# Nanobody substitutions at a SUEL-type lectin interface

The target was a SUEL-type lectin domain-containing protein from Poeciliinae.

Target sequence: SSPTIRSVVACEESMAGLVCAENEPITVISATYGRSDQTTCSNGIPDDQTKNTDCAMKTNLVVQRIRRCEGQFLCPVFVSSSVFGDPCVGTYKYLEVKYICECE

Starting nanobody, numbered sequentially along the chain: EVQLVESGGGLVQAGGSLRLFCAASGFTISNDLMAWLRQAPGKRREWVALIDNKGTAQYADSVKDRFTISRDNAKNTVSLQMNSLKPEDTAIYFCARVNESLEILWGQGTQVTVSS

Backbone model:
Amino acid sequence: SSPTIRSVVACEESMAGLVCAENEPITVISATYGRSDQTTCSNGIPDDQTKNTDCAMKTNLVVQRIRRCEGQFLCPVFVSSSVFGDPCVGTYKYLEVKYICECE
Amino acid sequence: EVQLVESGGGLVQAGGSLRLFCAASGFTISNDLMAWLRQAPGKRREWVALIDNKGTAQYADSVKDRFTISRDNAKNTVSLQMNSLKPEDTAIYFCARVNESLEILWGQGTQVTVSS
């Protein structure tokens, strides 16, 4: 059967954890850093910081950074504008990674 | 010396509950990704739960809604509350720390046995 696409969302200043079984290494499908809706990572965050939902990095640097996890089965990714750059100052951002775990 | 020590394992009947603890010494866990993994006899080690530095958790599908991972940075511990236990949850449970350099520190493991 087809491998299941997995998704992890991690808020600013946290670590995202990508995880597979030891014999099913990580393959990254996509990764975005910014904000595309008002509700993700919004608990306790002022509305002023969640209203901009047109907030995304315009380059593939985010995906390139996450691909360091490929071949691993357990991979933390620190989520910060210091790592990825800041596509929209003043907006509280998050990372979303989609990946698969494939048997070799 | 830097180490993780698991405790709280034991024998429990199906449908029962158990709480595992992982104590860190020689470092503080405040900024690390912490995880529980398990290895059943004759099987590969598989992840069970992750918790990030802000307390956000992820769970394997097989344990979702039954297990809860939590961290106590003041006590330098991570715990795993396991409810509605099934015989297939029988395994050695390992605590792990992953730092920003992708270095994994493993505990020695604690046995959990769920009888039918």
């Amino acid at each position: 059967s087809s491998p299941t696409i997995r998704s992890v969302v991690a808020c600013e200043e946290s670590m995202a954890g990508l995880v597979c079984a030891e014999n099913e290494p990580i393959t990254v499908i996509s990764a975005t850093y910014g904000r595309s809706d008002q509700t993700t990572c919004s608990n306790g965050i002022p509305d002023d910081q969640t209203k901009n939902t047109d907030c995304a990095m315009k380059t593939n640097l985010v995906v390139q950074r996450i691909r360091r996890c490929e071949g691993q089965f357990l991979c933390p990714v620190f989520v910060s504008s210091s790592v990825f750059g800041d596509p929209c100052v003043g907006t509280y951002k998050y990372l979303e990674v989609k990946y698969i775990c494939e048997c070799e | 010396e830097v180490q993780l020590v698991e405790s709280g394992g034991g024998l429990v009947q199906a449908g029962g509950s158990l709480r595992l603890f992982c104590a860190a010494s020689g470092f503080t866990i405040s900024n690390d990704l912490m995880a529980w993994l398990r290895q059943a006899p004759g099987k590969r080690r598989e992840w069970v739960a992750l918790i990030d530095n802000k307390g956000t958790a992820q769970y394997a599908d097989s344990v979702k809604d039954r297990f809860t991972i939590s961290r106590d940075n003041a006590k330098n511990t991570v715990s795993l509350q396991m409810n509605s236990l099934k015989p297939e949850d029988t395994a050695i449970y390992f605590c792990a720390r992953v730092n920003e350099s992708l270095e994994i520190l493993w505990g020695q493991g604690t046995q959990v046995t769920v009888s039918s």

All structures and binding outcomes here were computed rather than measured.

## CDR2 and CDR3 contacts

D52T+Q58R+V98A+E100P was predicted to bind better and became the current lead. Binder Arg58 kept glutamine's hydrogen bond to the target's Gly17 backbone and added packing against its Val8. Where binder Glu100 had lacked a stable partner, the Pro100 backbone hydrogen-bonded to target Arg68. Binder Thr52 still met target Met15, and Ala98 still met target Leu74 and Pro76. No single substitution could be credited.

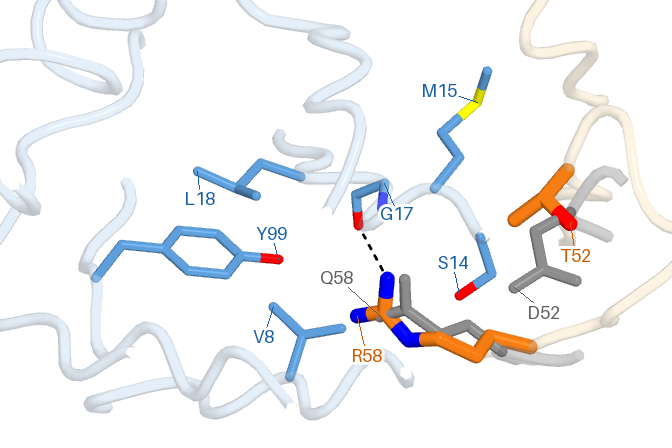
Q58R and D52T near target Val8, Met15, Gly17 and Tyr99, with old side chains gray, new ones orange and target residues blue. These views use one predicted model apiece and draw its polar contacts as dashes; the discussion ignores those that don't recur across predictions.

Predicted binding was impaired under N99T. Both side chains only grazed target Pro76, so local contacts did not explain the decline. The cost may have been indirect, as binder Leu33 and Ala35 lost their packing against target Met15 and Leu74, respectively.

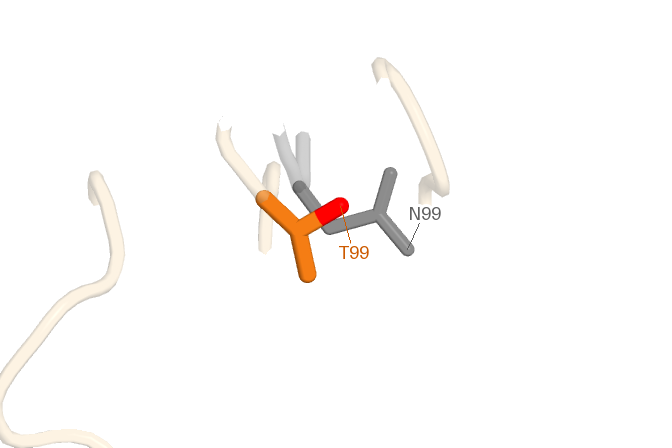
N99T, with no target residue close enough to be drawn.

The R58T candidate looked like a step backward in the model. Threonine made no lasting contact, giving up arginine's packing against target Val8 and its hydrogen bond to the Gly17 backbone. It was probably too short to reach that strand.

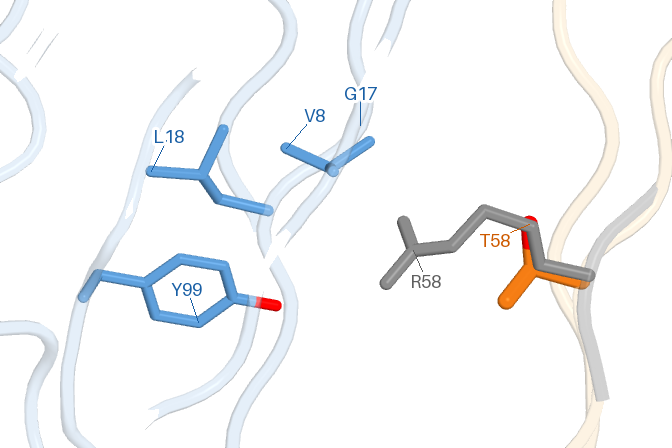
R58T beside target Val8, Gly17, Leu18 and Tyr99.

## CDR2 near target Met15

With T52A, the modelled complex held about as well as before, and the current lead was retained. Alanine rested against target Met15 as threonine had, suggesting that the threonine hydroxyl contributed little.

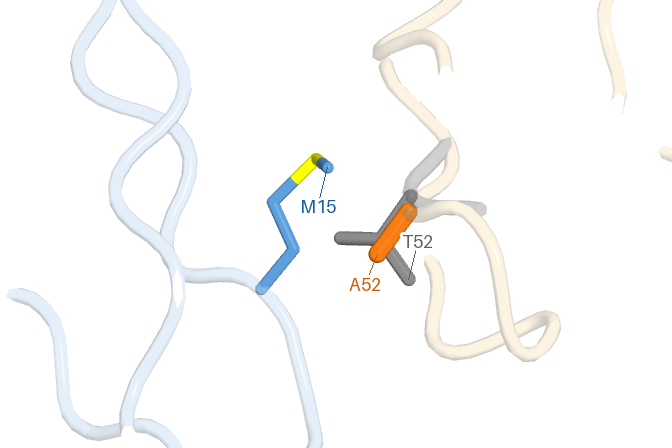
T52A beside target Met15.

Under T52N, interaction with the target was predicted to be favoured, and this candidate became the current lead. Asparagine kept the packing against target Met15 and added a hydrogen bond to its backbone. Neighbouring binder Asn53 traded its Met15 packing for hydrogen bonds to the target's Glu13 and Met15 backbone and contact with Ser14. Pairing amides with exposed backbone apparently outweighed the loss of contact between target Leu74 and binder Leu33 and Ala35.

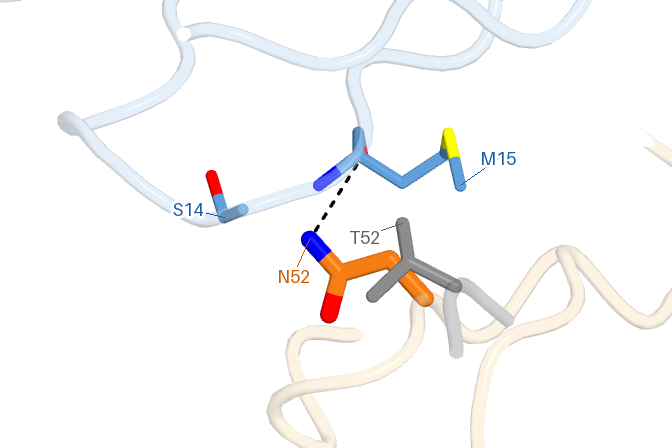
T52N beside target Ser14 and Met15.

The K54N+S101Y candidate showed reduced predicted binding. Binder Lys54 had lain against target Glu13 and Ser14, whereas the shorter asparagine only brushed Ser14. Binder Tyr101, like serine, scarcely reached target Arg68. The lost lysine contacts offered a possible explanation, but neither substitution was tested alone.

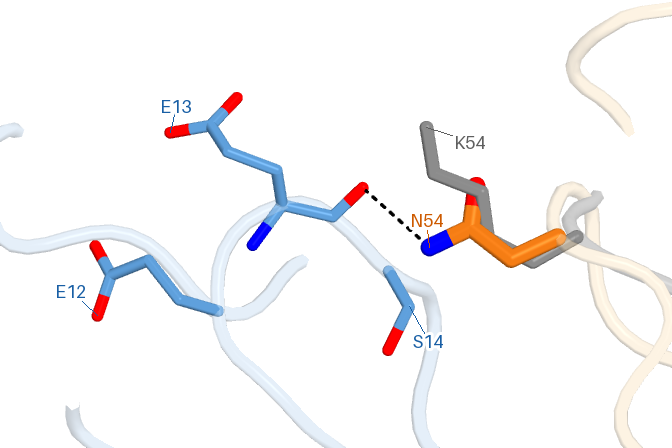
K54N near target Glu12, Glu13 and Ser14.

## The central strands and the Arg68 edge

L33D+I104V was predicted to be far worse, and no reliable binding arrangement emerged. In the current lead, binder Leu33 had covered target Gly17 and Pro76, and Ile104 had covered target Phe73 and Leu74. Burying a charged aspartate against nonpolar surface was a plausible cause, although the smaller valine may have contributed.

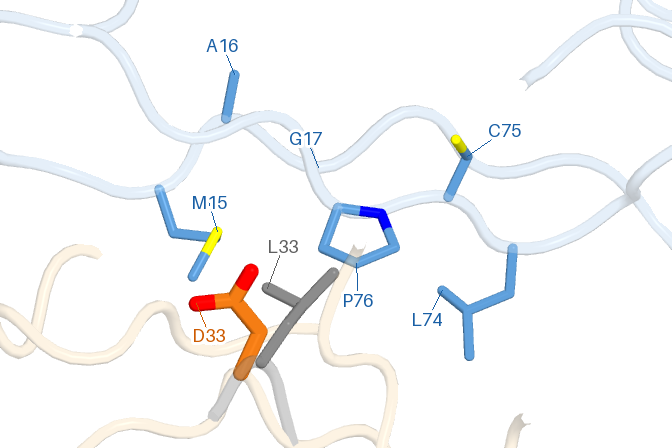
L33D laid onto the earlier design's pose, near target Met15, Gly17, Leu74 and Pro76.

Modelled binding was severely impaired under N53G+R58Y+N99K+I104T, and the nanobody could not be placed with confidence. The candidate replaced binder Asn53 and Arg58, both hydrogen-bonded to target backbone, along with the nonpolar Ile104 and the peripheral Asn99. Their separate effects could not be resolved.

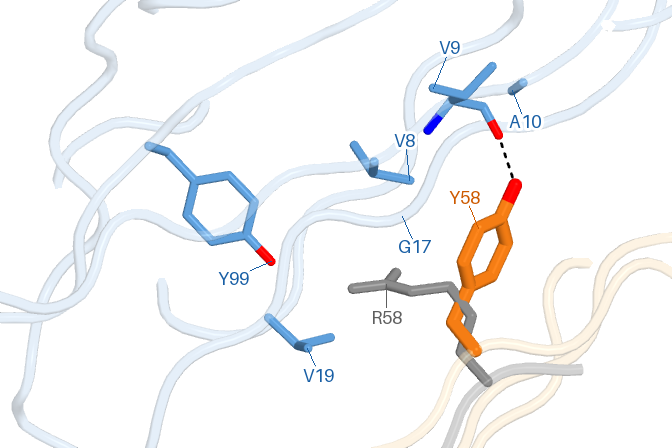
R58Y near target Val8, Gly17, Val19 and Tyr99.

S101N looked like a wash in the prediction and was not kept. Serine had only skimmed target Arg68 and asparagine found no regular partner, consistent with a position at the margin of the interface.

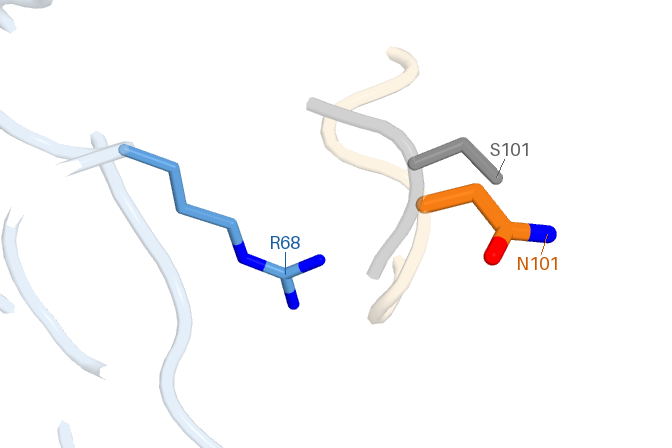
S101N near target Arg68.

With K54A+N99T+S101N+L102N, the computed strength of the complex stayed about the same, leaving the current lead in place. Binder Leu102 had contacted target Arg68, Gln72 and Cys75, whereas asparagine hydrogen-bonded to Gln72 and met Pro76. Binder Ala54, Thr99 and Asn101 made little or no contact, and Pro100 lost its bond to target Arg68. The new Asn102 contacts may have offset the losses. The result also suggested that binder Lys54 was dispensable in this setting.

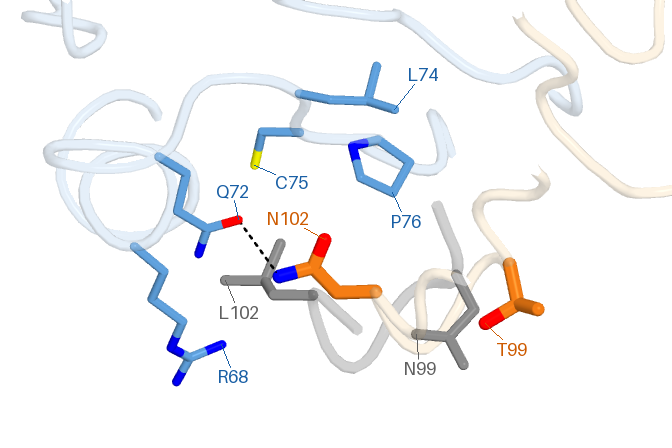
L102N and N99T near target Arg68, Gln72, Cys75 and Pro76.

Under L50R+N53L+S101P+L102I, the predicted interaction was strongly disfavoured, with no trustworthy pose. Binder Leu50 had sat against target Gly17 and Val19, a surface probably ill suited to charged arginine. Leucine at binder position 53 also lacked the amide that had bonded to target backbone. Neither effect could be separated from the CDR3 substitutions.

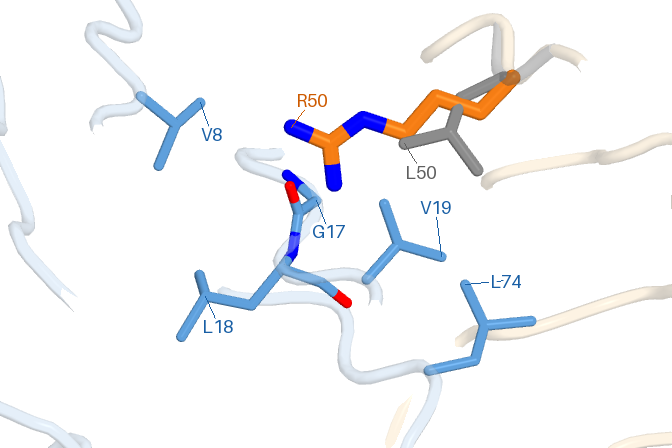
L50R laid onto the earlier design's pose, near target Gly17, Val19 and Leu74.

The L33T+P100F+L102Y+I104T candidate showed greatly reduced predicted binding, and its placement was uncertain. Smaller, more polar threonines replaced the binder residues covering target Gly17, Phe73, Leu74 and Pro76, while aromatic rings entered positions near target Arg68. Both lost hydrophobic packing and crowding were plausible.

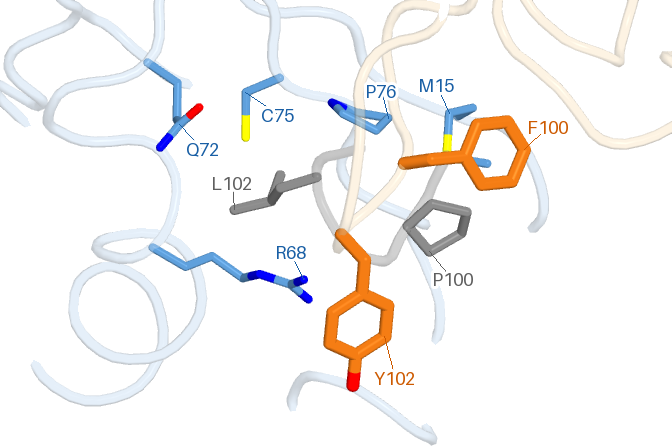
P100F and L102Y laid onto the earlier design's pose, near target Met15, Arg68, Gln72 and Pro76.

## CDR2 along the target backbone

R58Q was predicted to make essentially no difference, so arginine stayed. Glutamine preserved the hydrogen bond to the target's Gly17 backbone but lost the Val8 packing and a bond that arginine made to target Tyr99 in the current lead. Together with R58T, this suggested that reaching the backbone mattered more than charge or the additional contacts.

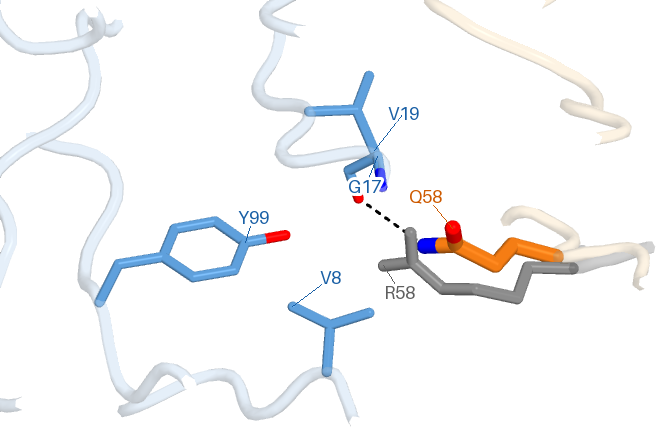
R58Q near target Val8, Gly17, Val19 and Tyr99.

Predicted binding was preserved under A35M+N53S, which was not carried forward. Binder Met35 packed against target Leu74, which alanine had hardly reached, while Ser53 lost the hydrogen bonds to the target's Glu13 and Met15 backbone. Binder Pro100 and Leu102 also gained packing, although Leu33, Asn52 and Lys54 lost some. Added nonpolar contact may have compensated for the looser CDR2.

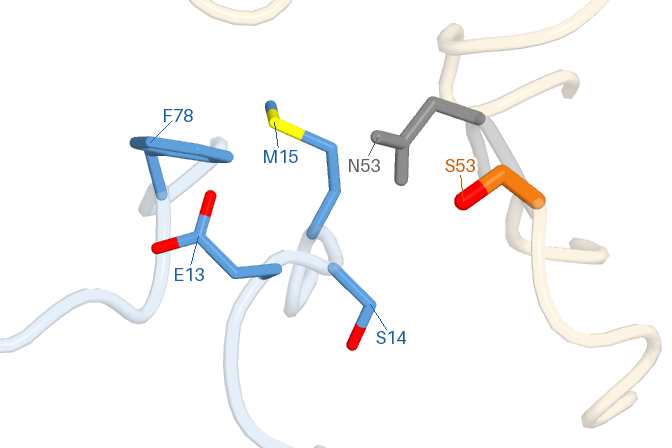
N53S near target Glu13, Ser14, Met15 and Phe78.

N52G looked like a setback in the model. Glycine lost both the packing and the backbone hydrogen bond at target Met15, and binder Asn53 let go of target Glu13 and Ser14. Binder Leu33 and Ala35 regained contact with target Leu74, largely reversing the changes seen with T52N. Asn52 thus appeared both to grip the strand and to position its neighbour.

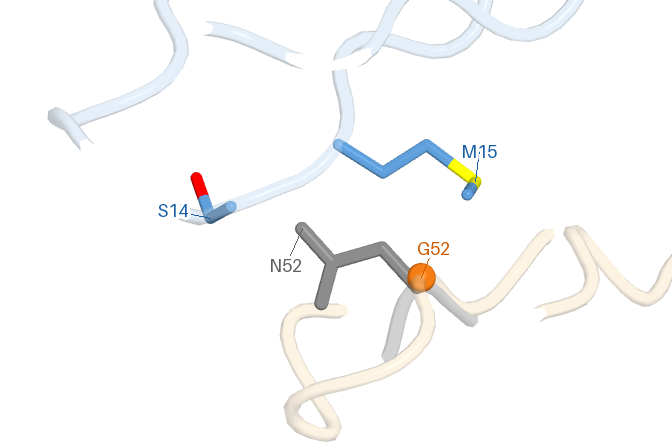
N52G beside target Ser14 and Met15.

Owing to N53Y, the modelled complex weakened sharply and had no dependable geometry. Asparagine had fitted against target Ser14 while bonding to the backbone on either side. Because serine had been tolerated alongside A35M, the bulk of tyrosine probably mattered beyond the loss of those bonds.

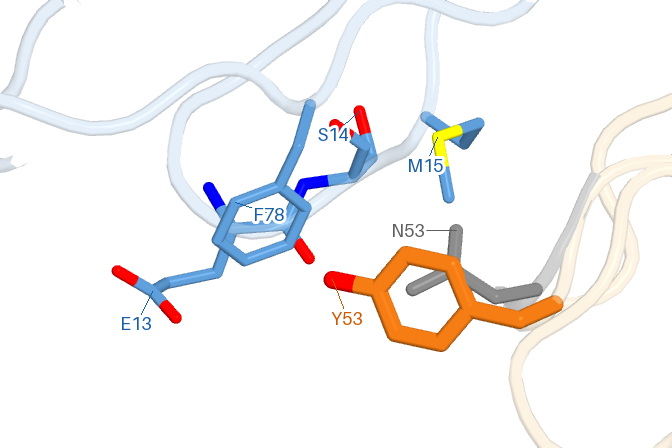
N53Y laid onto the earlier design's pose, near target Glu13, Ser14, Met15 and Phe78.

Under L50P+N53Y+A96V+L102T, binding was predicted to be heavily disfavoured, again without a credible pose. N53Y alone had been enough for such a decline, so little could be learned about the others. Proline at binder position 50 might also have distorted the strand facing target Gly17 and Val19.

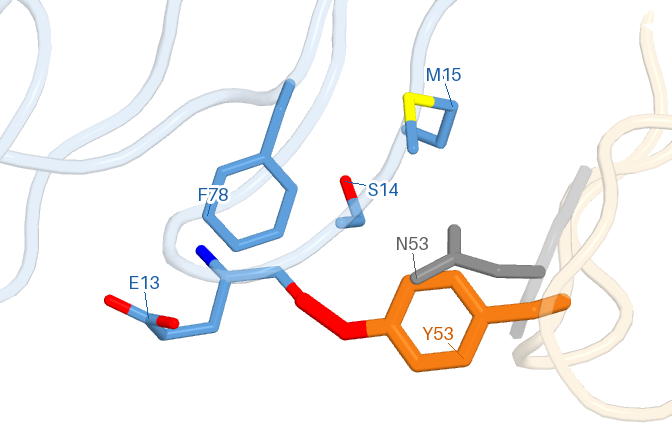
N53Y with target Glu13, Ser14, Met15 and Phe78.

## CDR3 near target Gln72 and Leu74

The L102N+I104K candidate showed improved predicted binding and became the current lead. Binder Lys104 gave up isoleucine's contact with target Phe73 but still lay against Leu74, adding hydrogen bonds to Gln72 and the Leu74 backbone. Binder Asn102 kept none of leucine's contacts, and Pro100 exchanged its bond to target Arg68 for packing against Pro76. Lysine's long hydrocarbon stem and polar tip appeared to suit this mixed surface, although I104K was never tested alone.

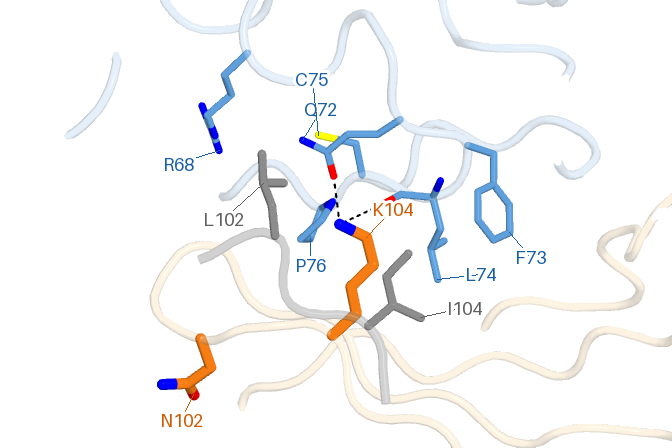
I104K and L102N near target Arg68, Gln72, Phe73, Leu74 and Pro76.

## The interface as a whole

The best design carried D52N+Q58R+V98A+E100P+L102N+I104K. It was predicted to bind far better than the starting nanobody, with moderate confidence in the modelled interface.

Final sequence: EVQLVESGGGLVQAGGSLRLFCAASGFTISNDLMAWLRQAPGKRREWVALINNKGTARYADSVKDRFTISRDNAKNTVSLQMNSLKPEDTAIYFCARANPSNEKLWGQGTQVTVSS

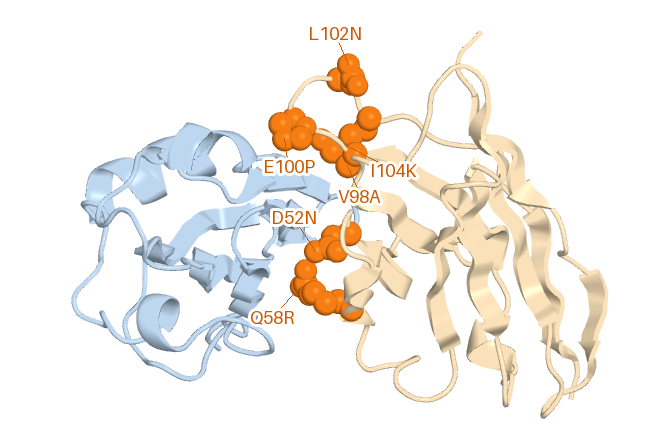
The final complex, with the target pale blue, the binder pale orange and side chains that differ from the start as orange spheres.

The predictions favoured a binder that hydrogen-bonded to exposed target backbone at Glu13, Met15 and Gly17. Asparagine suited binder positions 52 and 53, while position 58 appeared to need a long donor such as arginine or glutamine. Beside target Gln72 and Leu74, the favoured combination was binder Lys104 with Asn102.

The favoured designs also kept nonpolar cover over the centre of the site. Binder Trp47 and Leu50 met target Val19; binder Leu33, Ala98 and Pro100 met target Pro76; and binder Leu37 and Trp106 met target Phe73. Framework Arg44 and Arg45 formed salt bridges with target Glu24 and Glu22, respectively, but were never varied.

The predictions argued against glycine at binder position 52, tyrosine at 53, threonine at 58 and, on its own, threonine at 99. Charged or polar replacements for Leu33 or Leu50 also looked unfavourable, although that evidence came only from combined substitutions.